A phenylalanine closes the chain of our target, large ribosomal subunit protein uL18, and its aromatic ring is part of the site we are looking at, along with a strand, several loops and a stretch of helix. The binder is a nanobody, which we follow through a ranked series of variants. Every structure here is a computational prediction, and every outcome is computed from the modelled interface rather than measured.

Here is the target: MISKPDKNKLRQKRHTRVRGKISGTTETPRLNVFRSNTNIYAQVIDDVTGTTLASASSLKLTGTKTEQAAEVGKLVAEAAKAKGVEEVVFDRGGYLYHGRVAALATAAREAGLKF

And here is the starting nanobody: QVQLQESGGGLVQAGGSLRLSCAASGNVDSILATGWYRQAPGKERELVASIFIDGYITYADSVKGRFTISRDNAKNTVYLQMNSLKPEDTAVYYCAAIDKRRVIINIKREEEYDYWGQGTQVTVSS

Computed backbone of the complex, before any changes:
Amino acid sequence: MISKPDKNKLRQKRHTRVRGKISGTTETPRLNVFRSNTNIYAQVIDDVTGTTLASASSLKLTGTKTEQAAEVGKLVAEAAKAKGVEEVVFDRGGYLYHGRVAALATAAREAGLKF
Amino acid sequence: QVQLQESGGGLVQAGGSLRLSCAASGNVDSILATGWYRQAPGKERELVASIFIDGYITYADSVKGRFTISRDNAKNTVYLQMNSLKPEDTAVYYCAAIDKRRVIINIKREEEYDYWGQGTQVTVSS
Repeated sequence: MISKPDKNKLRQKRHTRVRGKISGTTETPRLNVFRSNTNIYAQVIDDVTGTTLASASSLKLTGTKTEQAAEVGKLVAEAAKAKGVEEVVFDRGGYLYHGRVAALATAAREAGLKF
Repeated sequence: QVQLQESGGGLVQAGGSLRLSCAASGNVDSILATGWYRQAPGKERELVASIFIDGYITYADSVKGRFTISRDNAKNTVYLQMNSLKPEDTAVYYCAAIDKRRVIINIKREEEYDYWGQGTQVTVSS
């Protein structure tokens, strides 16, 4: 059995590389979340080409903020899948994985995105 | 730091069952997700099942319907119930966890798991 890598070295490497800036690829784009005071937005971004493959927002949605976040997750996932995207990396940005952000992520997974 | 310790492995006949446990200690409040990986001899490690802090669960297609992941928060322990075991399930099973400080998340990416147990052997005889 191959022994585990040294945890300290792996941790240092992860901390010194550019985090989150070059994390999505054409094959595994980045699902990014942004929250304003009243709305939530999601994009699926190919960081290699700098293009947005799918997007959705809560601007025209009704319901609770959590229900809106779930709908945004579903909508962005469906749009991404229409472009052939099956797997993403989820970028929670500066937000905790909680509340509306978690609801969006769960709905995107339930709609078929893998992450 | 978080430490993970697996238990419950062993030898079992095909069709049998085993339950693996993954006990977490240390700064357990920092865990975002816990997963079970397995590695058969000469093969790459693969994710078998995972459970997120909010209760969301995934399974590999090869174990769906046979394996069940669960969590006991009072004991800081994640379980993998393995039923209808097959010889191809023979592997070293590893518990692994993702730290809440991770900004970029994909539970299928082995490199995103910050904490790893030592592994427990499961052998399924035919």

Numbering runs sequentially along each chain, with no antibody scheme. The binder's CDR3 lies along the target strand, its Val103 and Ile105 pairing backbone to backbone with target Arg92 and Phe90. CDR1 reaches target Tyr97, and CDR2 meets target Tyr97, Thr106 and Arg109.

We begin in CDR3 with p.Glu112Tyr, replacing a glutamate that has no lasting contact with the target. The mutation is predicted to be strongly advantageous, and this candidate becomes the running best. The tyrosine rests against target Ile22 and Val89, although binder Ile105 loses touch with target Tyr97. An aromatic ring probably covers this hydrophobic patch as a carboxylate cannot.

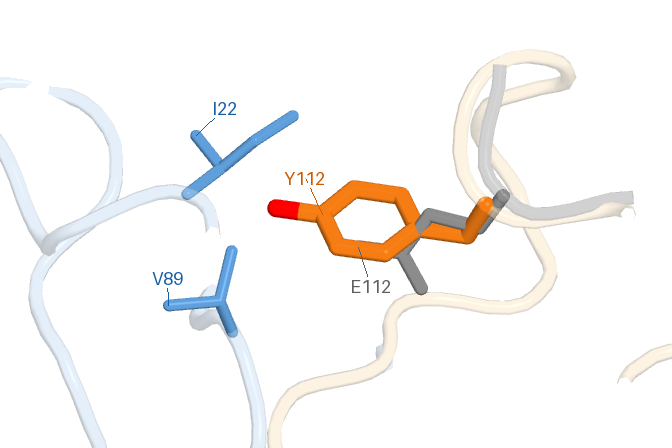
Here is p.Glu112Tyr, with the old side chain in gray, the new one in orange, and target Ile22 and Val89 in blue. Dashes in these pictures mark polar contacts in a single prediction; the text goes by what most predictions agree on, which may be fewer bonds.

Keeping that tyrosine, we add p.Lys108Tyr, where the CDR3 lysine lies against target Lys114. This is predicted to stabilize the complex greatly, so the running best now carries both tyrosines. The new ring touches target Phe115 as well as Lys114. Aromatic packing may help, as may removing a positive charge from beside another.

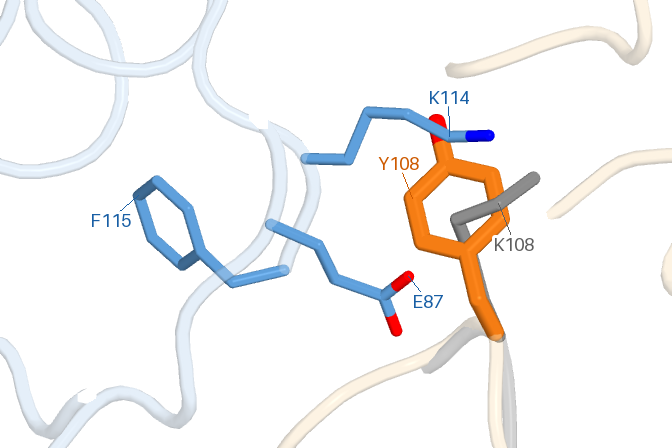
We see p.Lys108Tyr with target Glu87, Lys114 and Phe115.

Next door, p.Ile107Val shortens a side chain that sits on target Phe115. The change is predicted to be tolerated, and the running best stands. Valine still reaches the ring, so the extra carbon seems dispensable.

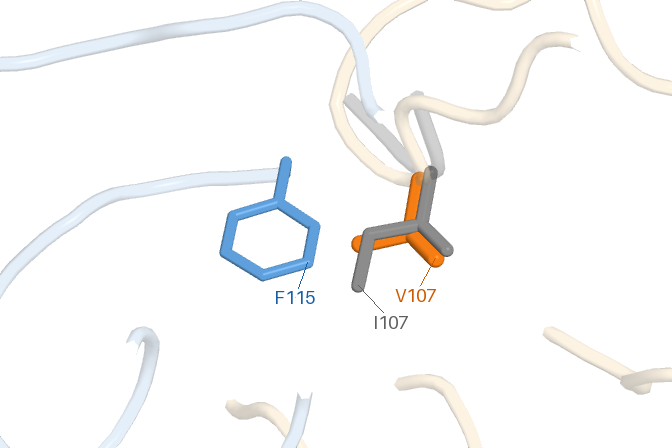
This is p.Ile107Val beside target Phe115.

Over in CDR2, p.Phe52Val removes a ring that touches target Tyr97 and Arg109. The prediction is neutral, and we keep the phenylalanine. Valine contacts only Tyr97, which suggests that the ring's reach to the arginine brings little net benefit.

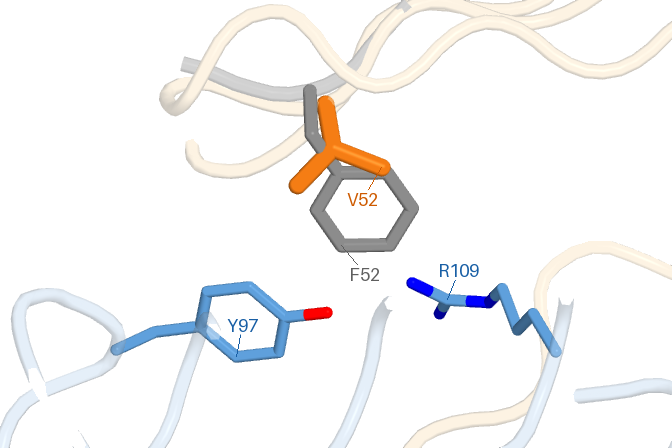
Target Tyr97 and Arg109 accompany p.Phe52Val.

Now take p.Tyr108Gly, which strips away the side chain lying on target Lys114 and Phe115. It is predicted to be damaging, and the tyrosine stays. Glycine holds no consistent contact, so lost packing is the likely cost, perhaps with added loop flexibility.

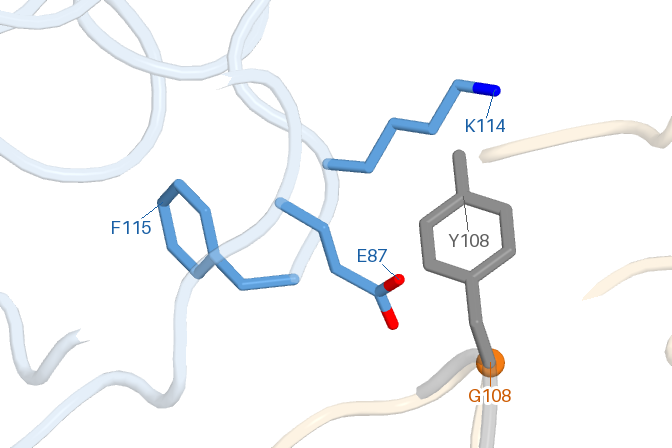
The view shows p.Tyr108Gly with target Glu87, Lys114 and Phe115.

Our next candidate combines p.Lys100Ile, p.Val103Glu and p.Ile107Val in CDR3. The backbones of Lys100 and Val103 hydrogen-bond to target Arg92, while Ile107 meets target Phe115. Together the mutations are predicted to be tolerated, without displacing the running best. Those contacts survive, and Glu103 adds a salt bridge to target Arg92 and a hydrogen bond to the backbone of target Gly94. It also sits near target Asp91, where repulsion may cancel the gain, though we cannot separate the three effects.

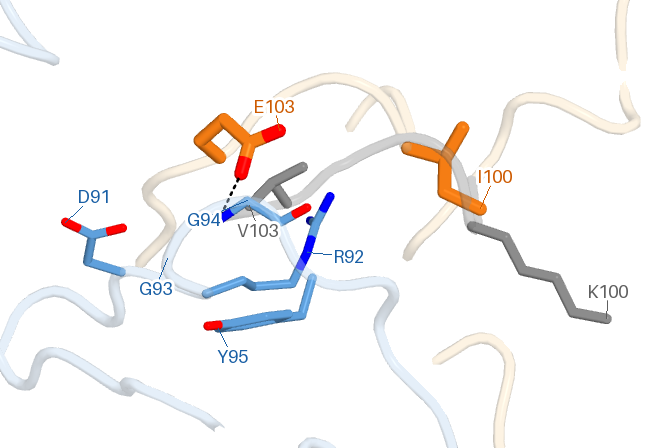
Here p.Val103Glu and p.Lys100Ile appear with the target stretch from Asp91 to Tyr95.

With p.Phe52His, we return to the CDR2 ring against target Tyr97 and Arg109. Predicted stability hardly moves, so the running best is unchanged. Histidine retains only Tyr97. Elsewhere, binder Asp54 gains a hydrogen bond to target Thr106 as binder Tyr56 leaves that residue, and contacts around target Arg92 reshuffle, possibly evening things out.

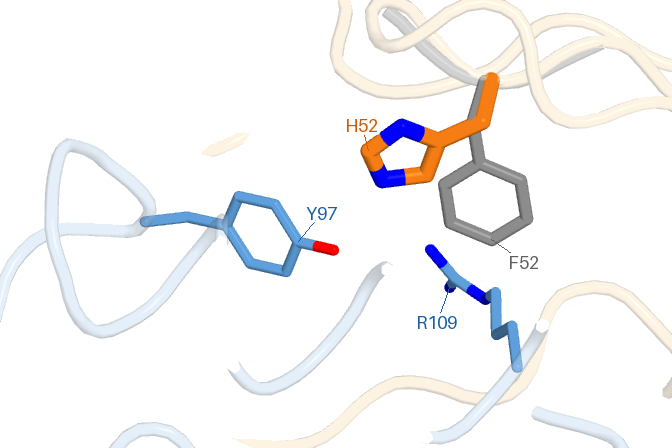
The old binder is laid onto the new pose to show p.Phe52His with target Tyr97 and Arg109.

What about p.Arg101Pro, at a CDR3 arginine that only grazes target Arg92? It is predicted to be tolerated, and is not carried forward. The proline's backbone hydrogen-bonds to Arg92, and binder Val103 settles against that residue too. Proline still has a carbonyl to offer, which may be all that is needed here.

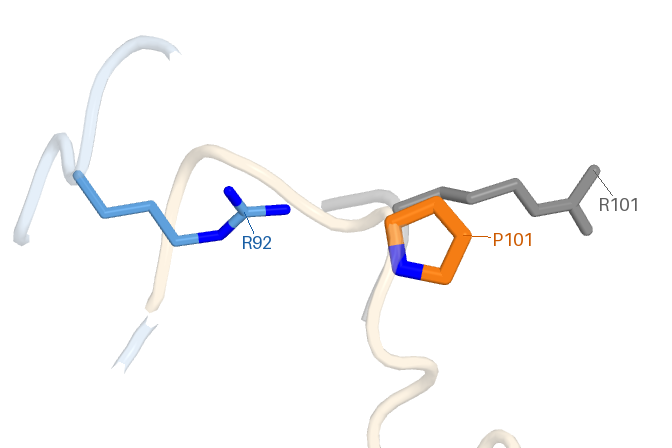
We look at p.Arg101Pro near target Arg92.

Another candidate joins p.Ile53Phe and p.Asp54Glu in CDR2 with p.Val103Asn in CDR3. Ile53 brushes target Tyr97, Asp54 lightly touches target Tyr97, Ala102 and Thr106, and Val103 pairs with the backbone of target Arg92. The set is predicted to be neutral, and we leave it behind. Phe53 finds no stable partner, while Glu54 leans on Tyr97. Asn103 keeps the pairing and hydrogen-bonds to target Asp91 and the Gly94 backbone. Such bonds may merely repay the cost of shedding water, but no mutation is isolated here.

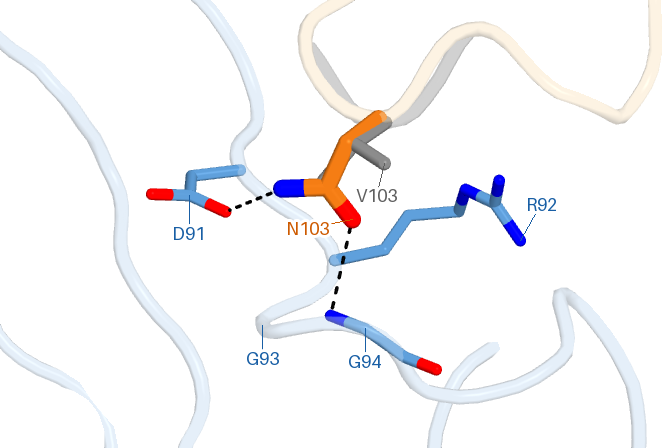
This view has p.Val103Asn among target Asp91, Arg92, Gly93 and Gly94.

In p.Tyr56Phe, a CDR2 ring resting on target Thr106 and Arg109 loses its hydroxyl. The loss is predicted to be tolerated, and the running best holds. Phenylalanine covers the same helical residues, so the ring apparently does the work.

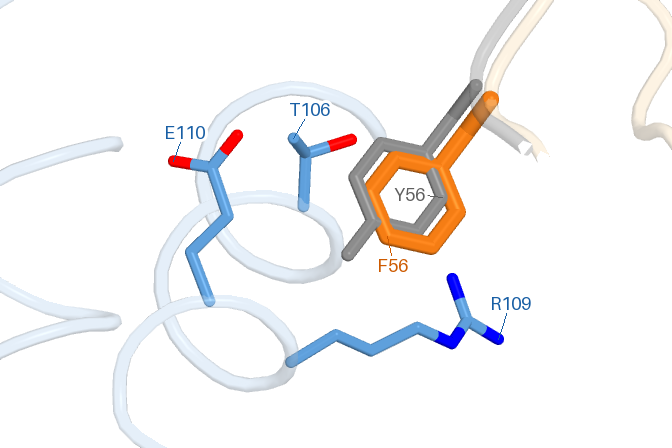
Target Thr106, Arg109 and Glu110 are drawn with p.Tyr56Phe.

Then comes a charge reversal, p.Arg102Asp, at a CDR3 residue whose backbone bonds to target Arg92. It is predicted neither to stabilize nor to destabilize the complex, and arginine stays. The pose shifts, yet the bond persists, and binder Arg101 and Val103 gain contacts with Arg92. A main-chain interaction plausibly cares little about the side chain's charge.

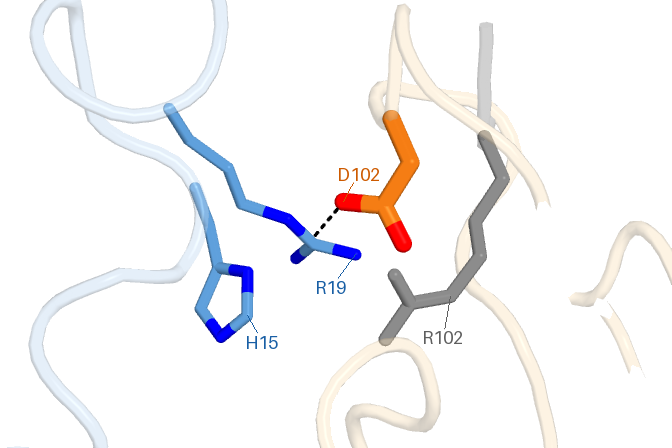
Here is p.Arg102Asp with target His15 and Arg19.

Along the loop, p.Ile104Thr replaces an isoleucine nestled against target Ser23, Val89 and Asp91. This candidate is predicted to be tolerated, leaving the running best in place. Threonine gives up Ser23 but keeps the others, probably because it shares isoleucine's branched shape.

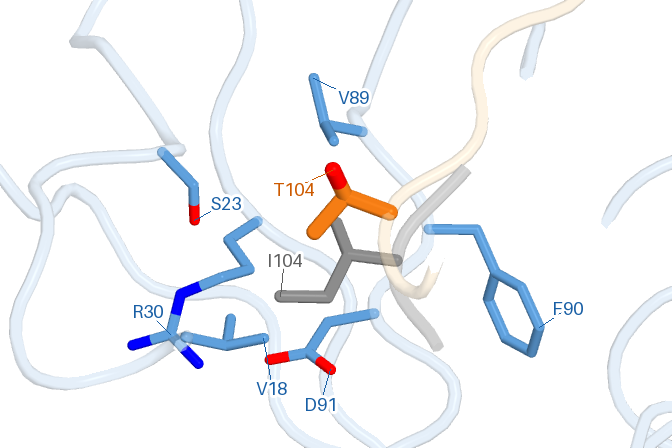
We see p.Ile104Thr amid target residues including Ser23, Val89, Phe90 and Asp91.

Consider p.Ile107His, again at the isoleucine on target Phe115. It is predicted to destabilize the complex and is dropped. Histidine still touches Phe115 and even hydrogen-bonds to its backbone, while binder Asp54 gains contact with target Tyr97. The contacts alone do not explain the result, though a polar ring may suit this spot less than an aliphatic group.

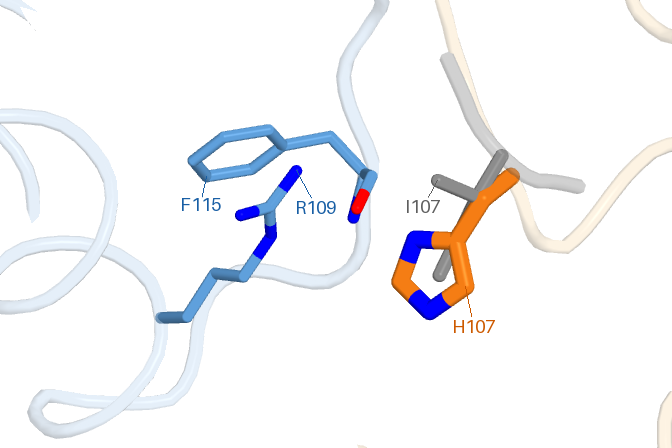
This is p.Ile107His with target Arg109 and Phe115.

Now we combine p.Phe52Val, p.Lys100Glu and p.Ile107Val. Beforehand, Phe52 touches target Tyr97 and Arg109, the Lys100 backbone bonds to target Arg92, and Ile107 sits on target Phe115. The combination is predicted to be advantageous and becomes the running best. Val52 keeps only Tyr97, the other two positions retain their contacts, and binder Asp54 now lies against target Tyr97 and Ala102. CDR2 may fit more closely, and glutamate may suit the neighborhood of Arg92. Each valine is neutral alone, however, and Glu100 is never tried alone, so this comparison credits no single mutation.

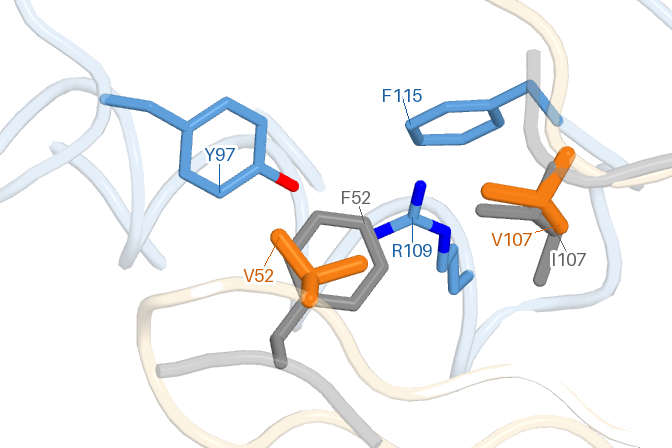
Both p.Phe52Val and p.Ile107Val are shown, with target Tyr97, Arg109 and Phe115.

On that background, p.Val52Phe restores the ring where valine touches target Tyr97. The reversal is predicted to be damaging, so valine remains. Phenylalanine regains target Arg109, but binder Asp54 loses target Ala102, as though the bulk holds CDR2 away from the helix. Since the two residues rank alike earlier, valine's advantage seems to depend on Glu100, Val107 or both.

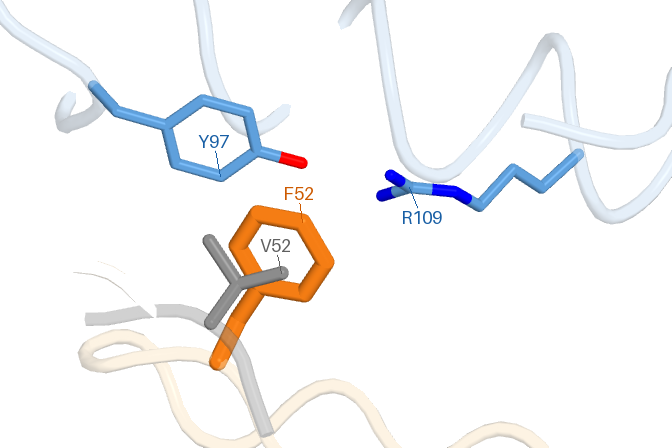
Target Tyr97 and Arg109 are drawn around p.Val52Phe.

The best design overall therefore carries p.Phe52Val, p.Lys100Glu, p.Ile107Val, p.Lys108Tyr and p.Glu112Tyr. Together they are predicted to be strongly advantageous over the start, and the interface is modelled with confidence.

Here is its sequence: QVQLQESGGGLVQAGGSLRLSCAASGNVDSILATGWYRQAPGKERELVASIVIDGYITYADSVKGRFTISRDNAKNTVYLQMNSLKPEDTAVYYCAAIDERRVIINVYREEYYDYWGQGTQVTVSS

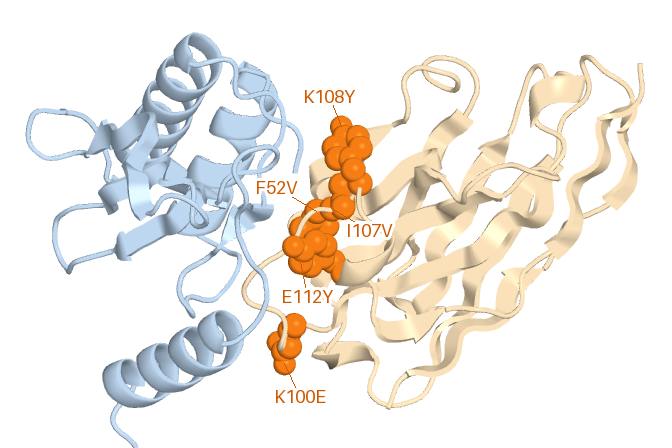
The whole final complex shows the target in pale blue, the binder in pale orange, and side chains that differ from the start as orange spheres.

So what does this target want? The predictions favor a CDR3 whose backbone, at positions 103 and 105, pairs with target Arg92 and Phe90. Above all, they favor aromatic side chains farther along, with binder Tyr108 on target Lys114 and Phe115, and binder Tyr112 on target Val89. Binder position 107 suits valine or isoleucine against target Phe115. Positions 100 to 104 accept varied side chains, and extra polar bonds at 103 bring no evident gain in the combinations tried.

In CDR2, the predictions favor keeping a ring at position 56 against the target helix and, alongside binder Glu100 and Val107, a small hydrophobic residue at 52 against target Tyr97. They argue against phenylalanine at 52 in that setting, against histidine at 107, and against losing the side chain at 108.